Our target was 6,7-dimethyl-8-ribityllumazine synthase from Actinomycetota.

Target sequence: MKKPKYESLRVGIVCSRFNEFVVNALLDGAKRGLTKHGVREKNVEVFWVPGAFEIPVMARLMAVSQKYDAIVALGAVIRGETAHFEYVAGPCAEGIMQVQLETLIPIGFGVLTVENVEQAAARSRPDDTNKGFEAAEVALEMVATMRRWK

Starting minibinder: QEDREEGLQAARRQYNYLLQRLEQVESGELRNPNGSYYSADQIRRMLRYFRDYAIEQLGGDEEAADEFLQQV

Predicted starting complex, target first:
Amino acid sequence: MKKPKYESLRVGIVCSRFNEFVVNALLDGAKRGLTKHGVREKNVEVFWVPGAFEIPVMARLMAVSQKYDAIVALGAVIRGETAHFEYVAGPCAEGIMQVQLETLIPIGFGVLTVENVEQAAARSRPDDTNKGFEAAEVALEMVATMRRWK
Amino acid sequence: QEDREEGLQAARRQYNYLLQRLEQVESGELRNPNGSYYSADQIRRMLRYFRDYAIEQLGGDEEAADEFLQQV
Repeated sequence: MKKPKYESLRVGIVCSRFNEFVVNALLDGAKRGLTKHGVREKNVEVFWVPGAFEIPVMARLMAVSQKYDAIVALGAVIRGETAHFEYVAGPCAEGIMQVQLETLIPIGFGVLTVENVEQAAARSRPDDTNKGFEAAEVALEMVATMRRWK
Repeated sequence: QEDREEGLQAARRQYNYLLQRLEQVESGELRNPNGSYYSADQIRRMLRYFRDYAIEQLGGDEEAADEFLQQV
């Protein structure tokens, strides 16, 4: 049964195309998490960007647009050459944190930083342990929490 | 039980998506935005994971899992 509390909530999802074969599973999980809590499909909008490095700027555009009550960020960074991994994973997480602090729009963080495909698969299972599912739930909880404080 | 069926349906969605992507990678139609990152090996490893998930949810029955995953 849908919960009326989130029925009118507008959620933006930003997905990185890099390692799309993993990110698609995270997106499926995020949508299931939103639906479980009553968010209507018509109120969910999905945007794709080239990679995790582009997620923060897109999240910022979405956050300042005031079209969304919450944002979910999805991506998968799988370690290859060490320099590339560190230049993408860390700045993505830091940029998303800054967007939240500057805009007070909660962003559920579902960007995987893993060593290999098996770890990515384990974090994108088709159940409630899916990191996209969990990121969606965190985003919704933070909307509720912050509304009590405003 | 309801959560198990939802997970099986999600596993089937991902399995069939990955099969489609594997064909596109092997045919040269699909690349990451920079044109190179997908490997057929990585996709096959993901396929194995979702197949193993379905086997687990169906009590270890590989034949039942393969039959379920191949339904459209």

Every structure and outcome here was computed rather than measured, so take them as plausible but untested predictions.

In the first trial, what Y53R produced was far weaker predicted binding. Tyr53, in the binder's second helix, had rested against target Arg125 and Pro126; with arginine there, no reliable pose emerged. Presumably losing the ring and putting a positive charge beside Arg125 was too costly. The starting design remained our reference, the best design so far.

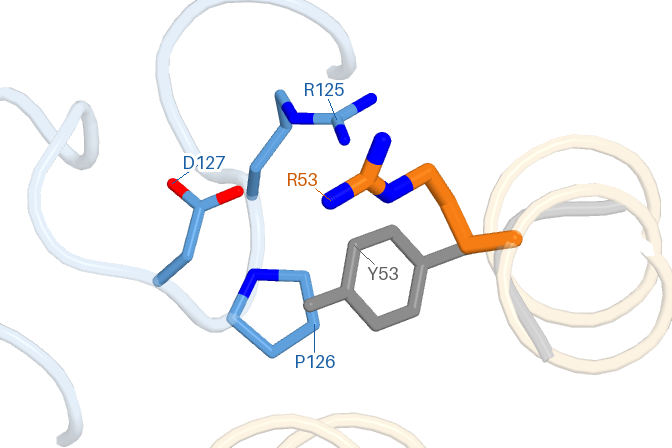
Y53R laid onto the earlier pose near target Arg125, Pro126 and Asp127, with the old side chain gray, the new one orange and the target's residues blue. These views use one predicted model apiece and draw its polar contacts as dashes; only those that persist from model to model count as bonds in the text.

Y17F, in the binder's first helix, was expected to leave affinity about intact. The tyrosine had hydrogen-bonded to target Glu20 and leaned on Asn24, and phenylalanine lay against both. The hydroxyl seemed dispensable, but with nothing gained, the reference stayed.

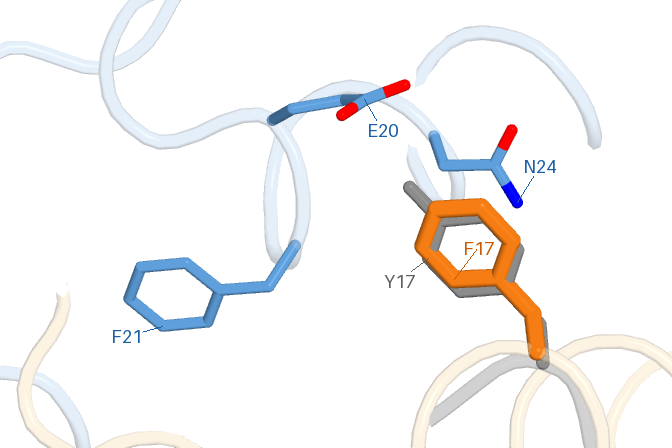
Y17F with target Glu20, Phe21 and Asn24.

Where A11T and R13N were made in that same helix, predicted affinity slipped. Threonine only grazed target Pro126, where alanine had sat snugly, and asparagine gave up the salt bridge to target Asp28. Binder Gln14 and Tyr17 also lost hydrogen bonds, though Gln14 found another. Either mutation could have been responsible, and we kept neither.

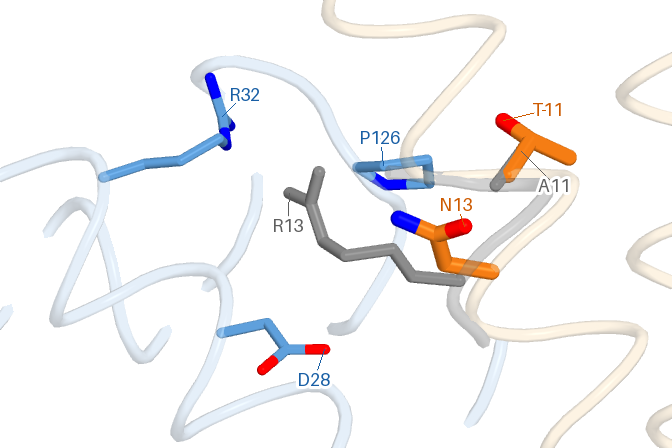
A11T and R13N with target Asp28, Arg32 and Pro126.

What Y49I produced, in the second helix, was essentially unaltered binding in the model. Tyrosine had covered target Ala121, Ala122 and Arg125, hydrogen-bonding to the last, while isoleucine reached only Ala121. Perhaps that hydrophobic contact was the part that mattered. The reference kept its tyrosine.

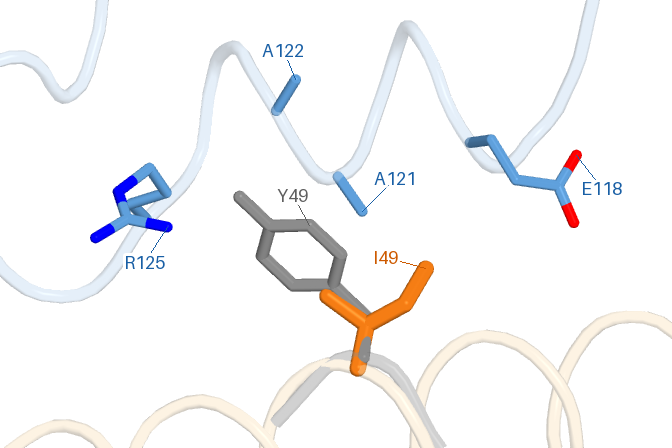
Y49I with target Glu118, Ala121, Ala122 and Arg125.

Q14F, back in the first helix, was expected to lower affinity sharply. Glutamine had hydrogen-bonded to target Asn24 and the backbone of Ala25. Phenylalanine pressed against these and Asp28 but could form neither bond, and binder Ala10 and Ala11 lost contacts with the target. This polar spot apparently suited an amide much better than a bulky ring, so glutamine stayed.

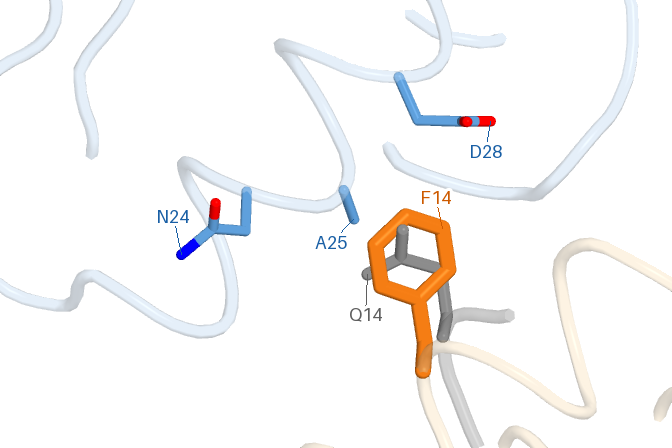
Q14F with target Asn24, Ala25 and Asp28.

Where Q42M and M46W were made in the second helix, modelled affinity fell. Methionine at 42 kept target Val117 but lost Phe21. Tryptophan at 46 kept the hydrophobic patch of target Phe21, Val22, Val117 and Ala121 and added Ala120, while binder Arg45 came off Val117. The large ring may have crowded its neighbours, though we could not separate the mutations. Both were dropped.

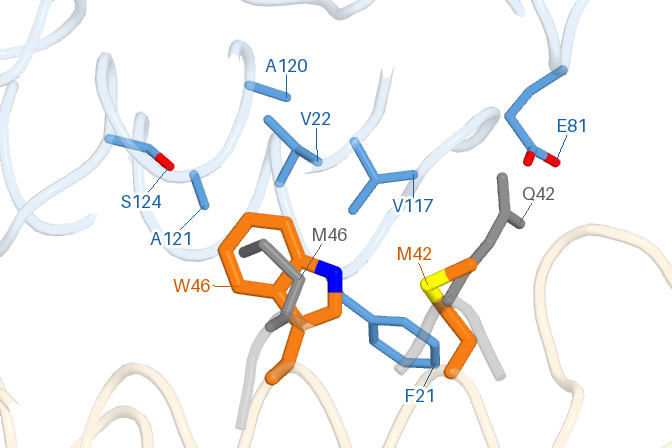
Q42M and M46W with target residues including Phe21, Val22, Val117 and Ala121.

What G7S and R45F produced together was tighter predicted binding. In the first helix, glycine had hardly reached target Pro126, whereas serine hydrogen-bonded to its backbone. In the second, phenylalanine traded a salt bridge with target Glu118 for packing against Glu118 and Val117. Binder Tyr53 also gained a hydrogen bond to target Asp127. A new polar anchor and better hydrophobic cover were both plausible reasons, and the pair became our reference.

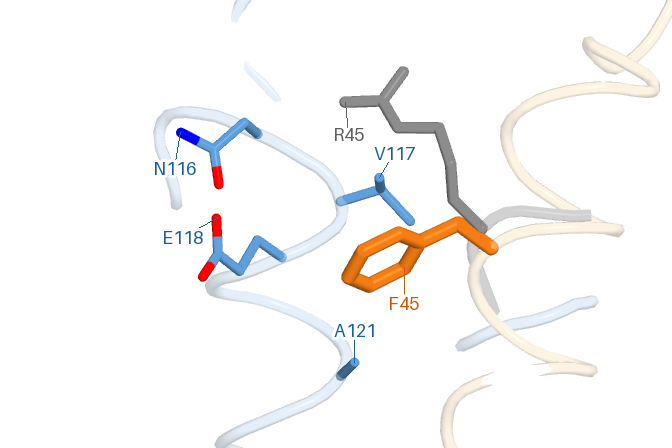
R45F with target Asn116, Val117, Glu118 and Ala121.

I43R and F45Y, both in the second helix, were expected to lower affinity greatly. Isoleucine had lain against target Phe21, but arginine found no lasting partner. The binder shifted, with its Tyr45 now on the hydrophobic patch and hydrogen-bonded to target Ser124, and its Ser7 and Ala10 off target Pro126. A charge beside Phe21 or the added hydroxyl might have driven that move. We discarded both.

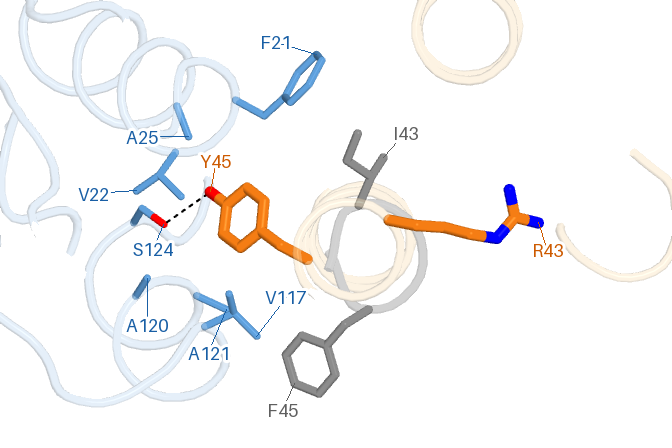
I43R and F45Y with target residues including Phe21, Val117, Ala121 and Ser124.

Where R21N and Y38W were made, predicted affinity declined. In the first helix, asparagine exchanged the salt bridge with target Glu20 for contact with Phe21. In the binder's connecting loop, Tyr38 had hydrogen-bonded to the backbone of target Arg17 and Glu20. Tryptophan lost those bonds and reached toward target Val22 and Val117, and binder Met46 lost touch with Val22. The extra bulk seemed a poor trade, though it was not tested alone. The reference held.

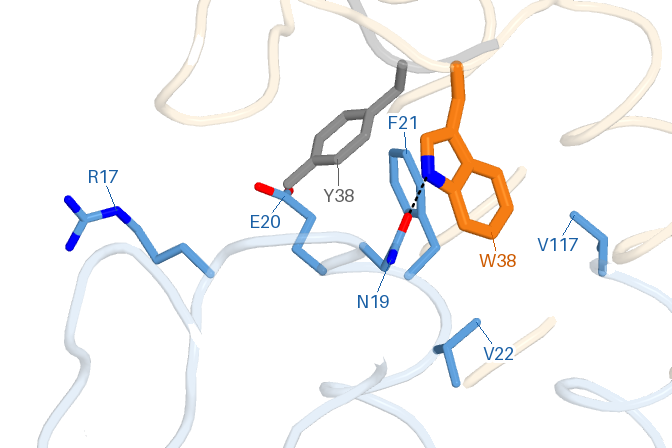
Y38W with target residues including Arg17, Glu20, Phe21 and Val22.

What P33D produced, in the same loop, was little change in computed binding. Proline had touched target Arg17, Phe18 and Pro50, while aspartate held on to nothing, and nearby loop contacts loosened too. The contacts did not explain why this cost so little. Proline stayed.

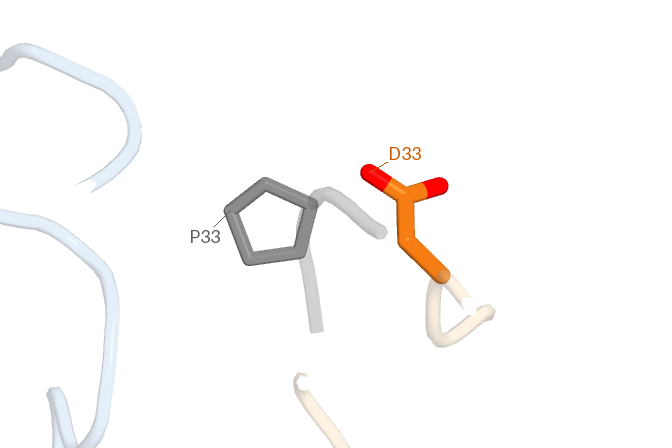
P33D, with the old binder laid onto the new pose and no target residue close enough to draw.

R21Q in the binder was expected to leave affinity much as it was. Like asparagine earlier, glutamine gave up the salt bridge to target Glu20 and settled against Phe21. That bridge therefore looked optional, which pointed suspicion toward Y38W in the earlier pair without proving it. The reference was unchanged.

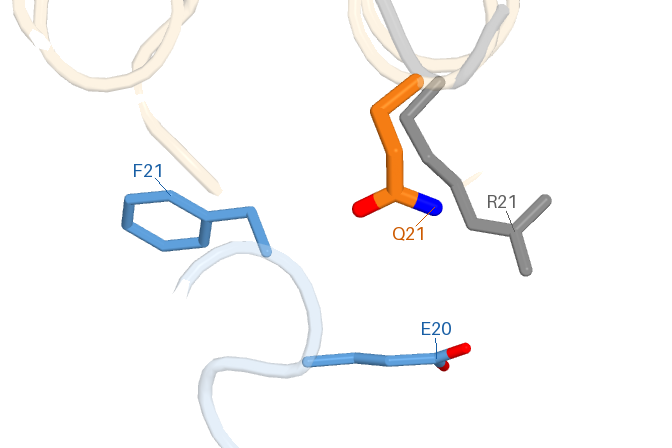
R21Q with target Glu20 and Phe21.

Where S7L and Y49H were made, modelled affinity dropped. Leucine touched target Asp127 but could not keep serine's hydrogen bond to the Pro126 backbone. Histidine left target Arg125 and bonded to the backbone of Ala121. Since isoleucine at 49 had also left Arg125 at little cost, losing serine was a reasonable suspect, although histidine's polarity could have hurt too. Neither was retained.

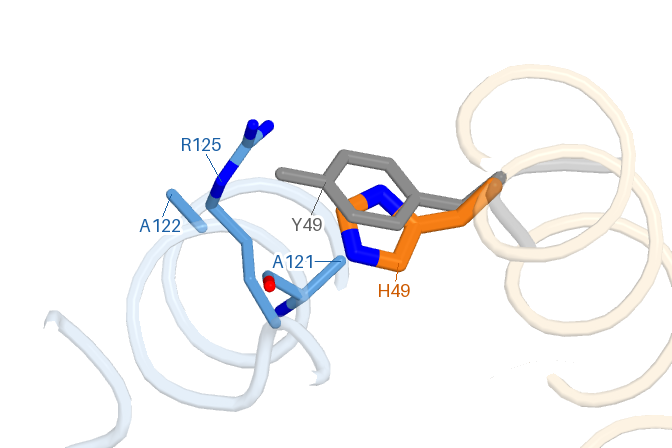
Y49H with target Ala121, Ala122 and Arg125.

What M46K produced was much weaker predicted binding. Methionine, in the second helix, had nestled among target Phe21, Val22, Val117 and Ala121; with lysine, the model could not place the binder with confidence. The likely reason was the cost of burying a charge among nonpolar side chains. We kept methionine.

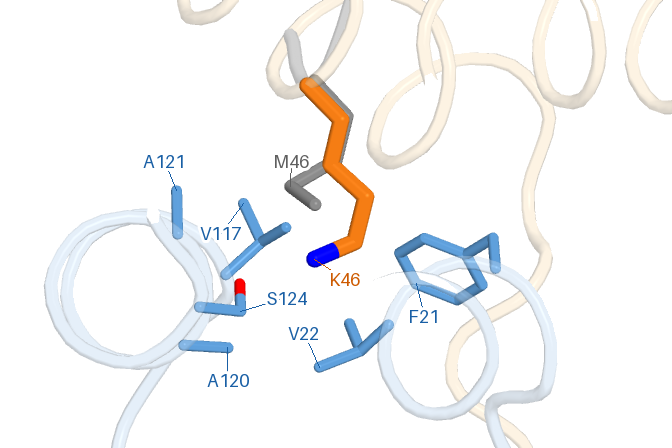
M46K laid onto the earlier pose, with target residues including Phe21, Val22, Val117 and Ala121.

A10L and R21A, in the first helix, were expected to lower affinity. Leucine kept target Arg32 but swapped Pro126 for Asp28, and alanine at 21 made no stable contact. Binder Asp3 and Glu6 gained salt bridges to target Arg32, yet binder Gln14 lost its hydrogen bonds. Leucine may have nudged the helix out of place, though the loss at 21 could also have counted. We set both aside.

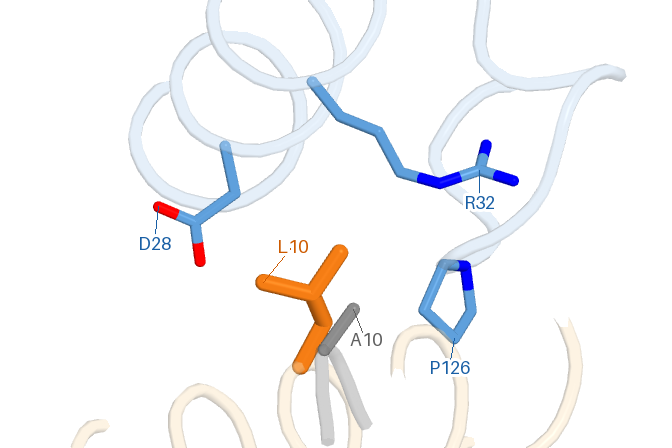
A10L with target Asp28, Arg32 and Pro126.

Where N32Q was made in the binder's loop, predicted affinity climbed. In the reference, asparagine had simply rested on target Phe18. Glutamine kept that contact and hydrogen-bonded to both the backbone and side chain of target Asn19, probably because its extra methylene gave the amide more reach. This became the new reference.

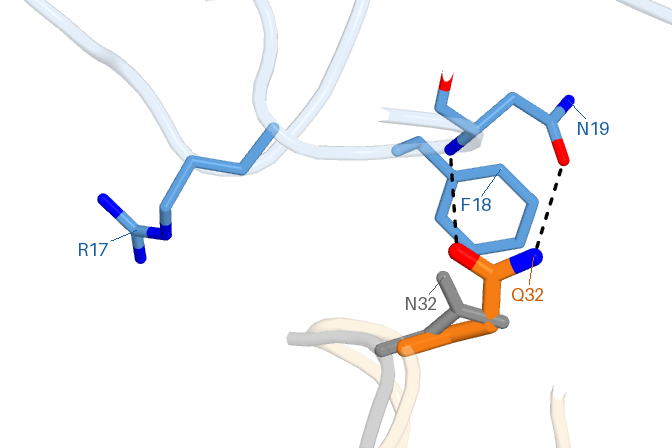
N32Q with target Arg17, Phe18 and Asn19.

What Q24K and Y53F produced was about the same predicted binding. Position 24, in the first helix, had no lasting target contact before or after. Phenylalanine at 53 lost the hydrogen bond to target Asp127 but still lay along Arg125, Pro126 and Asp127. Set beside Y53R, this suggested that the ring mattered more than the hydroxyl. Neither mutation was adopted.

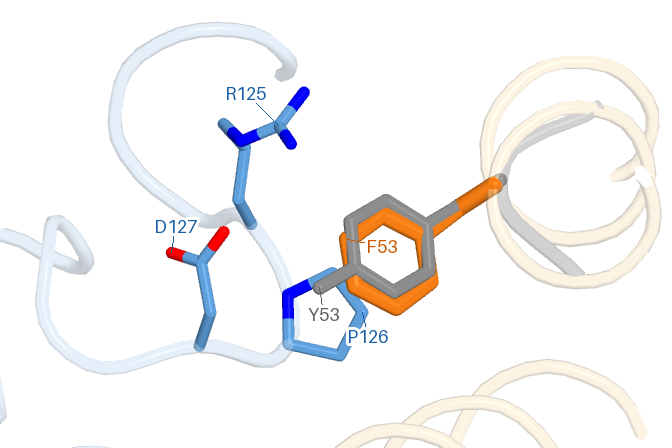
Y53F with target Arg125, Pro126 and Asp127.

The best design thus carried G7S, R45F and N32Q. It had a confidently modelled interface and was predicted to bind far better than the start.

Final minibinder: QEDREESLQAARRQYNYLLQRLEQVESGELRQPNGSYYSADQIRFMLRYFRDYAIEQLGGDEEAADEFLQQV

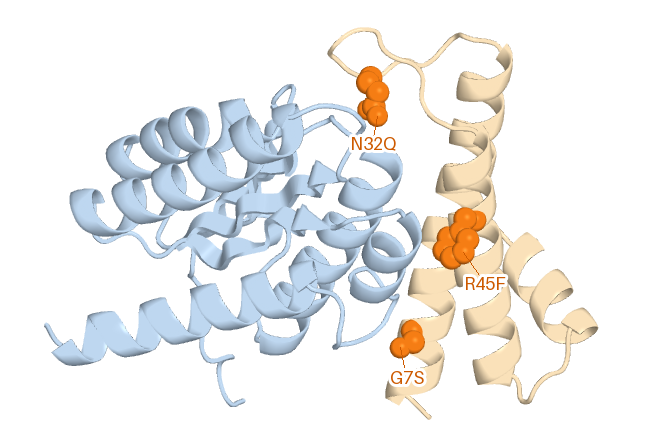
The final complex, with the target pale blue, the binder pale orange and the side chains changed by G7S, N32Q and R45F as orange spheres.

So what did this target want? The predictions favored nonpolar cover over its Phe21, Val22, Val117 and Ala121, supplied by binder Met46 with Ile43 and Phe45 alongside, and an aromatic ring at binder 53 against target Arg125 and Pro126. Around these, they favored well-placed hydrogen bonds: binder Gln14 to target Asn24 and Ala25, binder Gln32 to target Asn19 and, on evidence from paired mutations only, binder Ser7 and Tyr38 to the target's backbone. Similarly tentative was the case for small residues at binder 10 and 11 and for binder Arg13 opposite target Asp28.

Binder positions 17, 21, 33 and 49 each tolerated a substitution. What the predictions disfavored most clearly was a positive charge at 46 or 53 and a bulky ring at 14; arginine at 43 and tryptophan at 38 or 46 also appeared only in designs expected to bind more weakly.